Interviewer: The target, a LytTR family DNA-binding domain-containing protein from Lactobacillus, has a lone tryptophan in this sequence, right at the nanobody's site.

The target reads: MIPVKYQDIYSLEVASRETNIYTENQQFSYHDRLSNMKANLPNYFIEASRSAIFNFNYIDHLELLDNWLIDVVLTNNYRIQISRRNIRNLKERLGI

The starting nanobody reads: QVQLVESGGGLVQAGGSLRLSCTASGYTFEFLIMAWYRQAPGKERELVAAIGIGGRTNYADSVKGRFTISRDNTKNTVSLQMDSLKPEDTAVYYCNADRVNLDTFGYEEFWGQGTQVTVSS

Predicted complex (target, then binder):
Amino acid sequence: MIPVKYQDIYSLEVASRETNIYTENQQFSYHDRLSNMKANLPNYFIEASRSAIFNFNYIDHLELLDNWLIDVVLTNNYRIQISRRNIRNLKERLGI
Amino acid sequence: QVQLVESGGGLVQAGGSLRLSCTASGYTFEFLIMAWYRQAPGKERELVAAIGIGGRTNYADSVKGRFTISRDNTKNTVSLQMDSLKPEDTAVYYCNADRVNLDTFGYEEFWGQGTQVTVSS
Repeated sequence: MIPVKYQDIYSLEVASRETNIYTENQQFSYHDRLSNMKANLPNYFIEASRSAIFNFNYIDHLELLDNWLIDVVLTNNYRIQISRRNIRNLKERLGI
Repeated sequence: QVQLVESGGGLVQAGGSLRLSCTASGYTFEFLIMAWYRQAPGKERELVAAIGIGGRTNYADSVKGRFTISRDNTKNTVSLQMDSLKPEDTAVYYCNADRVNLDTFGYEEFWGQGTQVTVSS
């Protein structure tokens, strides 16, 4: 059982054999793999890379980086880099 | 192509209130950074207020405490509530939107036509 409501999760990231779960101002380590958790995530979560998933309801803005890379900056200033292979999915999921 | 349409301008007595509204189309509104700028005769256009995708706000010092920017993503609108109006607030007010264009890998900015606000003493 995840110790927080899905709607309060800003992002999830791989941390060795665990998943780091980030909320607005807290971080938890959860003993499960991100790949296993994906199937239960609501549709407002978007894969950023093999190691990171974020909640699109908390996007503050996007930043374009060198070499055609993109950061999503969340409303708590946390930054998540979108892998090149996930840019098309990002466009489709957000309708941008 | 983002299109912005302002409304709500007019003539008002000093100390009065107006509410400006801007409706956006042609893009997913919730992923636009929205702002209001103003330009008085003989002056440069200046930022009045901005509101980010996530709702964070920013105000020019001259309007803090008197103006409030807000957005309604269900109606694709950004609003500027202007209270305690002064003759110095007289200007054309412009709606502004910023976005990232993932096809060109660049930043884009869009402007409305502007709406006149005149504050009489």

Designer: That is the target's Trp68, on a strand. Numbering is sequential along each chain, not by an antibody scheme. Every structure and effect here comes from computational prediction, not measurement.

Interviewer: The first variant has lysine in place of Thr28 in the nanobody's CDR1 loop and leucine in place of Ile53 in CDR2. The threonine hydrogen-bonds to the target's Gly95 backbone, and the isoleucine rests against its Ile59 and Asp60. Beneficial, detrimental or neutral?

Designer: Beneficial, as predicted here, so this becomes the running best. Lys28 bonds to the target's Leu94 backbone, while Leu53 meets its His61 and pairs backbones with its Asp60. That pairing may anchor CDR2, but neither change can be credited alone.

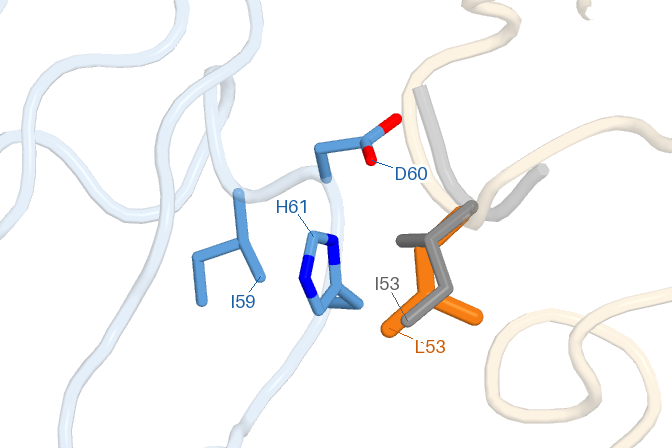
Leucine (orange) in place of Ile53 (gray), with target Ile59, Asp60 and His61 (blue). The close-ups each come from a single predicted structure, whose polar contacts are dashed; the text follows the consensus of the predictions, so the two can differ.

Interviewer: Take tyrosine in place of Phe31 in CDR1, with glutamine in place of Asp103 and valine in place of Phe105 in CDR3. On the target, the first position touches Leu94 and Ile96, the second forms a salt bridge with Lys91, and the third covers Leu64, Trp68, Leu69 and Ile70. Would this outcompete the running best?

Designer: No, it is predicted to lose badly, with no reliable placement. Removing a charge and shrinking a hydrophobic side chain could both contribute.

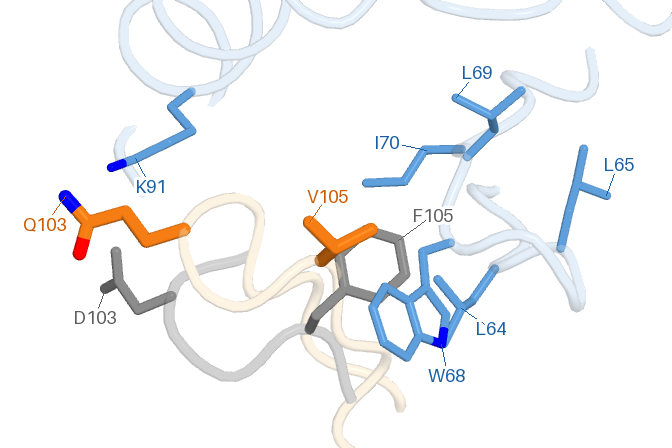
Valine in place of Phe105 and glutamine in place of Asp103, with target Trp68 and Lys91.

Interviewer: What's the likely effect of threonine in place of Gly52, a CDR2 residue that just grazes the target's Asp60?

Designer: A predicted gain in binding, and it carries forward. Thr52 sits against that aspartate and hydrogen-bonds to it. A small hydroxyl-bearing side chain probably supplies a partner that glycine cannot.

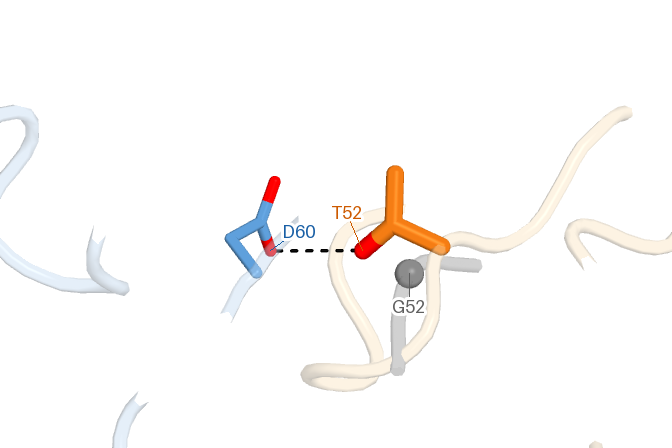
Threonine in place of Gly52, with target Asp60.

Interviewer: How would you label arginine in place of Tyr107, which lies against the target's Leu64 from CDR3 and bonds to its backbone?

Designer: Neutral in the prediction, so tyrosine stays. Arg107 only brushes the target's Leu62 and Leu64, suggesting the tyrosine's contacts add little.

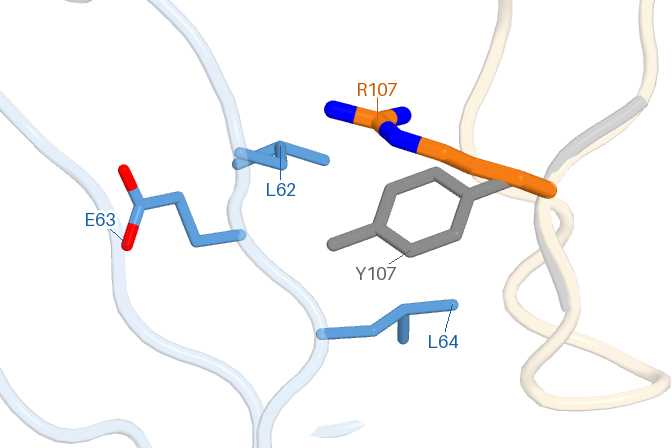
Arginine in place of Tyr107, with target Leu62 and Leu64.

Interviewer: Combine that arginine with isoleucine in place of Leu53, which pairs with the target's Asp60 backbone, and isoleucine in place of CDR3's Val100, which touches target Leu62 and Leu64. Would this beat the running best?

Designer: Yes, it is expected to, and all three changes carry forward. Ile53 keeps the pairing and adds target Ile59, whose backbone also bonds to the nanobody's Gly54. Ile100 rests on target Leu62, and Arg107 makes little contact. A snugger CDR2 may help, though neither isoleucine is tested alone.

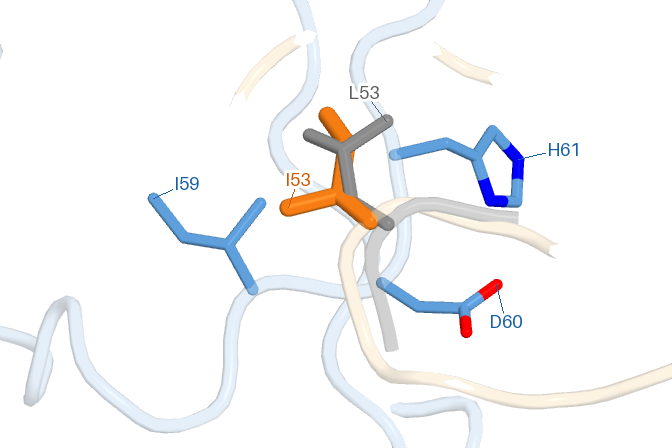
Isoleucine in place of Leu53, with target Ile59, Asp60 and His61.

Interviewer: CDR2's Arg56 leans on the target's Asp60 and Thr75 and bonds to its Asn77. What should lysine in its place do?

Designer: Likely nothing much to modelled binding, so arginine remains. Lysine keeps those contacts and adds a bond to the target's Thr75 backbone. Either long, positive side chain seems to suit this spot beside an aspartate.

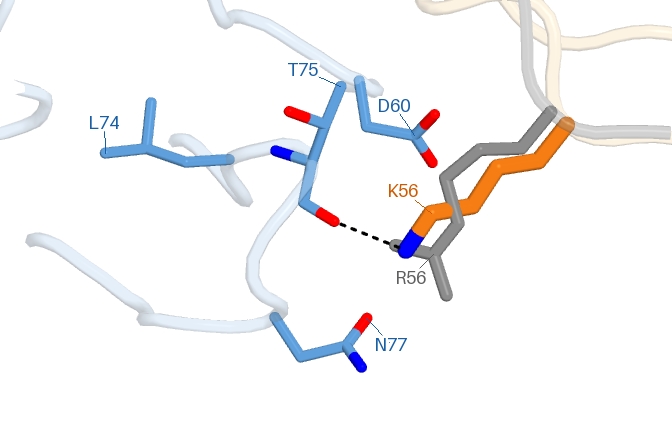
Lysine in place of Arg56, with target Asp60, Thr75 and Asn77.

Interviewer: Consider glutamine in place of Gly54 and serine in place of Phe105. The glycine pairs backbones with target Ile59 and Asp60; the ring now contacts target Leu64, Trp68, Ile70 and Ile87. Which label fits?

Designer: Strongly detrimental, by prediction. Gln54 bonds to the target's Asn57 and Ile59 backbones but drops Asp60, and Ser105 retains only the tryptophan. Altered pairing and an uncovered hydrophobic patch are both plausible causes.

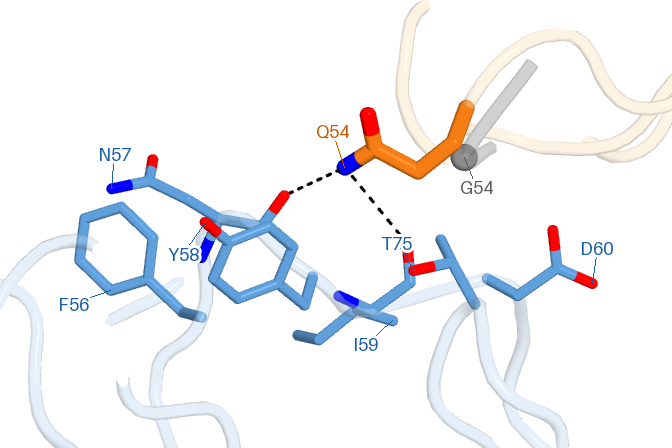
Glutamine in place of Gly54, with target Asn57, Ile59, Asp60 and Thr75.

Interviewer: Would alanine in place of Asp103, the salt-bridge partner of target Lys91, outcompete the running best?

Designer: No, it is predicted to fall far behind, without a dependable bound arrangement. This change stands alone, so it points to the aspartate, probably because its charge pair holds CDR3 against the target's helix.

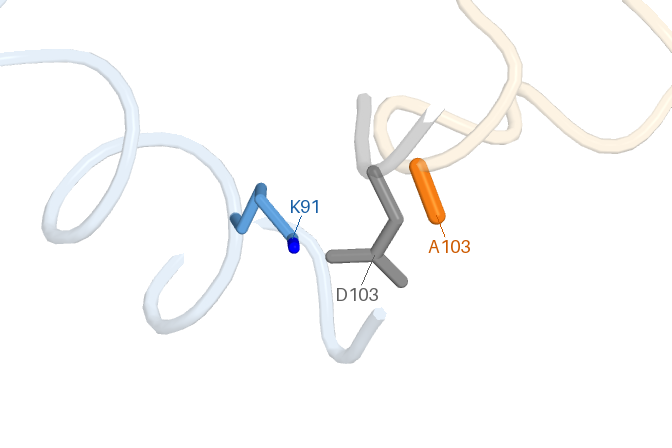
Alanine in place of Asp103, with target Lys91.

Interviewer: What's the likely effect of arginine in place of Thr52, with methionine in place of both Leu102 and Thr104? On the target, these respectively bond to Asp60, nestle among Ile70, Leu90, Lys91 and Ile96, and skim Trp68.

Designer: A large loss in computed binding. The complex is too uncertain to read contacts from. The longer side chains may not fit, but I can't single one out.

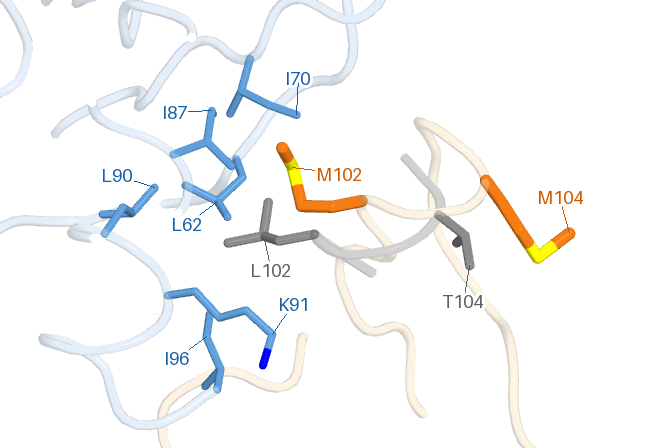
Methionines in place of Leu102 and Thr104, overlaid on the earlier pose, with target Ile70, Leu90 and Lys91.

Interviewer: Now histidine in place of Arg56, aspartate in place of Ile100 and glutamate in place of Asp103. The originals meet the target around Thr75, at Leu62 and at Lys91. Beneficial, detrimental or neutral?

Designer: Heavily detrimental in the prediction, with no trustworthy placement. A charge beside the target's leucine could be costly, and glutamate's extra length might misalign the salt bridge, but the effects are entangled.

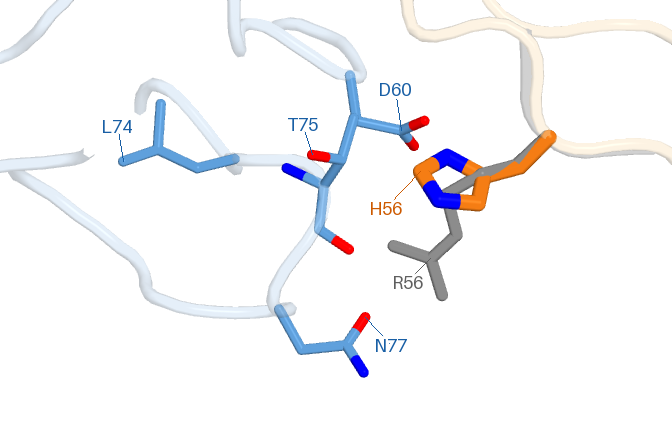
Histidine in place of Arg56, overlaid on the earlier pose, with target Asp60, Thr75 and Asn77.

Interviewer: Suppose we have asparagine in place of Thr52, leucine in place of Phe105 and phenylalanine in place of Arg107. Those positions hold the target's Asp60, cover its Trp68 patch and graze its Leu64. Would this win?

Designer: No, it is expected to lose by a wide margin. No clear arrangement emerges, so contacts can't say which change is responsible.

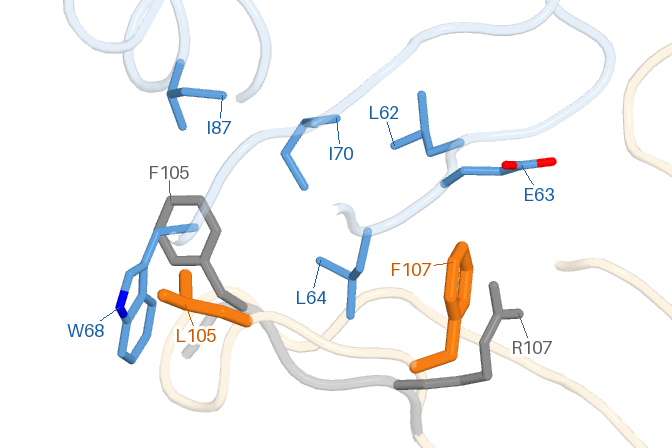
Leucine in place of Phe105 and phenylalanine in place of Arg107, overlaid on the earlier pose, with target Leu64 and Trp68.

Interviewer: What would you expect from lysine in place of Ile53, leucine in place of Gly54 and glutamine in place of Asp103? The first two line the target's Ile59 and Asp60, and the third pairs with its Lys91.

Designer: A steep drop in predicted binding, with the nanobody's position unresolved. Given the alanine variant, losing Asp103 might be enough, so this says little about CDR2.

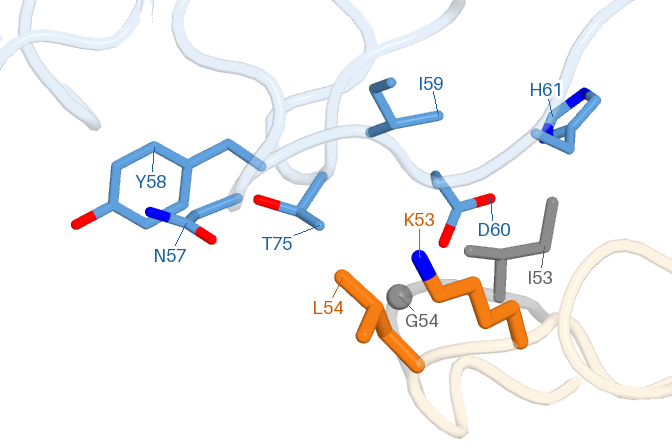
Leucine in place of Gly54 and lysine in place of Ile53, with target Ile59 and Asp60.

Interviewer: Choose a label for isoleucine in place of Tyr27, serine in place of Phe31 and threonine in place of Gly54. Both CDR1 rings touch target Ile96, Phe31 also meets target Leu94, and the glycine makes its backbone bonds.

Designer: Detrimental, and the predicted loss is large. The geometry is unreliable, so I can only suspect lost aromatic cover at the target's end, or crowding in CDR2.

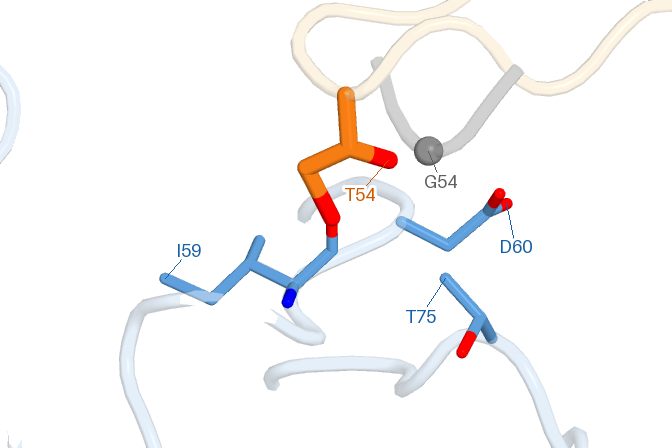
Threonine in place of Gly54, with target Ile59, Asp60 and Thr75.

Interviewer: Would lysine in place of Thr52, the partner of target Asp60, plus isoleucine in place of Phe105 on the tryptophan patch, outcompete the running best?

Designer: No, it is predicted to lose. Lys52 touches the target's Asp60 and His61, but the hydrogen bond is gone and no salt bridge replaces it. Ile105 keeps target Trp68, Ile70 and Ile87 but misses Leu64. Either loss could matter; nearby opposite charges don't necessarily pair.

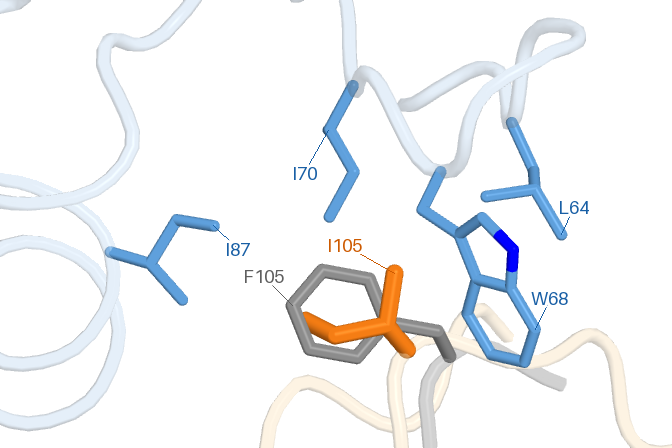
Isoleucine in place of Phe105, with target Leu64, Trp68, Ile70 and Ile87.

Interviewer: What's the likely effect of threonine in place of Lys28 and asparagine in place of Gly54? The lysine bonds to target Leu94 and lies along Gly95 and Ile96; the glycine pairs with target Ile59 and Asp60.

Designer: Much weaker modelled binding. Thr28 has no lasting contact, Asn54 bonds only to the target's Ile59 backbone, and the nanobody's Ile53 loses its hold. Both loops appear to loosen.

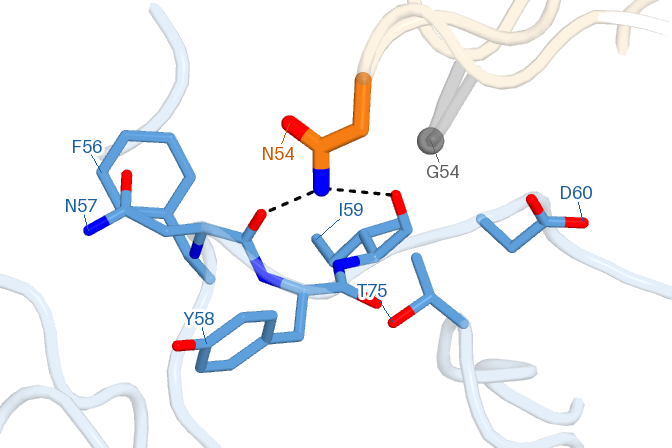
Asparagine in place of Gly54, with target Ile59 and Asp60.

Interviewer: And that asparagine with serine in place of Asp103 and glycine in place of Thr104, which bridge to target Lys91 and brush target Trp68? Helpful, harmful or neutral?

Designer: Very harmful, the prediction says, with no credible placement. That fits the other variants lacking Gly54 or Asp103, and leaves the new glycine's role unknown.

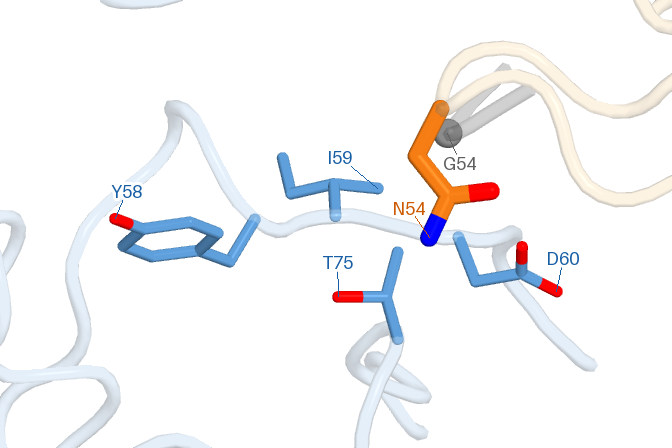
Asparagine in place of Gly54, overlaid on the earlier pose, with target Ile59 and Asp60.

Interviewer: Take arginine in place of Tyr27, tryptophan in place of CDR1's Ile33 and alanine in place of Ile53. Their target partners are Ile96, His61 faintly, and Ile59 with Asp60. Would this come out ahead?

Designer: No, it is predicted to trail badly. Arg27 scarcely reaches target Gly95, Trp33 finds no stable partner, and Ala53 keeps its backbone bond but leaves target Ile59. Reduced hydrophobic contact in both loops may be the cost.

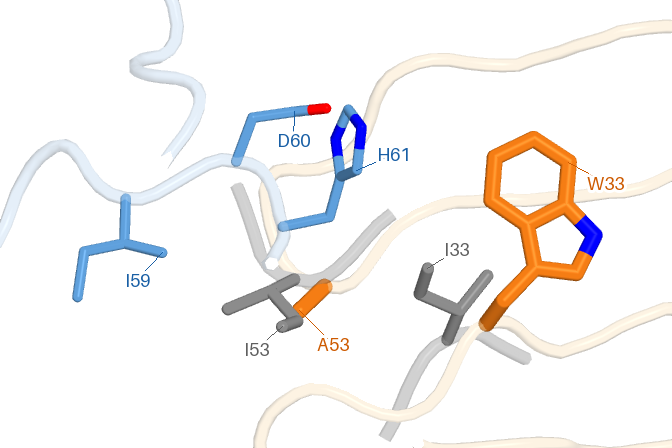
Alanine in place of Ile53 and tryptophan in place of Ile33, with target Ile59, Asp60 and His61.

Interviewer: What's the likely effect of phenylalanine in place of Ile100, which rests on target Leu62?

Designer: A loss in predicted binding. The ring reaches the target's Leu62, Glu63, Leu64 and Ile70, but the nanobody's Leu102 loses target Ile70, and Gly54 loses its bond to target Asp60. The extra bulk probably displaces other contacts.

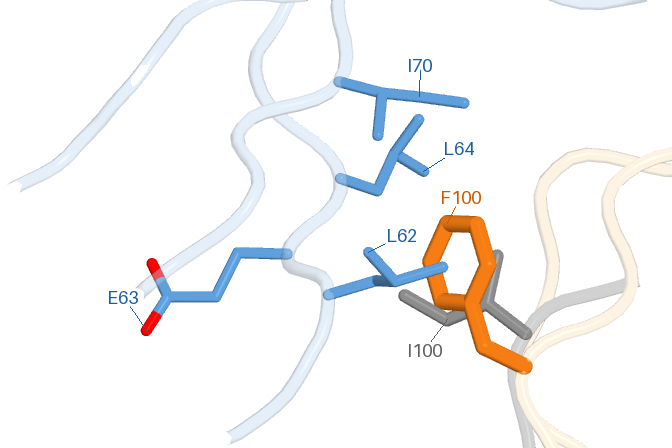
Phenylalanine in place of Ile100, with target Leu62, Glu63, Leu64 and Ile70.

Interviewer: Which design is best overall?

Designer: The one carrying Lys28, Thr52, Ile100 and Arg107, with position 53 back at isoleucine. It is predicted to bind far better than the start, with a confidently modelled interface.

Its sequence is: QVQLVESGGGLVQAGGSLRLSCTASGYKFEFLIMAWYRQAPGKERELVAAITIGGRTNYADSVKGRFTISRDNTKNTVSLQMDSLKPEDTAVYYCNADRINLDTFGREEFWGQGTQVTVSS

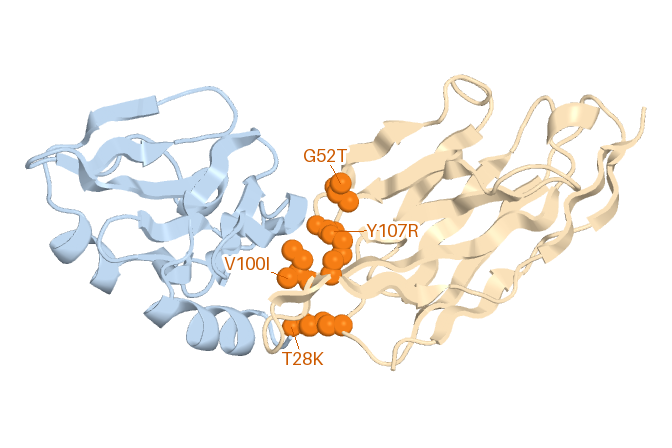
The final complex, with the target pale blue, the nanobody pale orange and side chains differing from the start as orange spheres.

Interviewer: So what does this target want from a binder?

Designer: In CDR3, the predictions favor aspartate at 103 facing the target's Lys91, and a modest aliphatic residue at 100. In CDR2, they favor threonine at 52 for the target's Asp60, and arginine or lysine at 56. Position 107 accepts tyrosine or arginine.

With less certainty, since these changes come in groups, they favor Phe105 and Leu102 over the target's hydrophobic surface, an aliphatic residue at 53 beside Gly54 for backbone pairing, and Tyr27, Lys28 and Phe31 around the target's end. They argue against removing the charge at 103, adding a side chain at 54, shrinking 105 or putting a bulky ring at 100.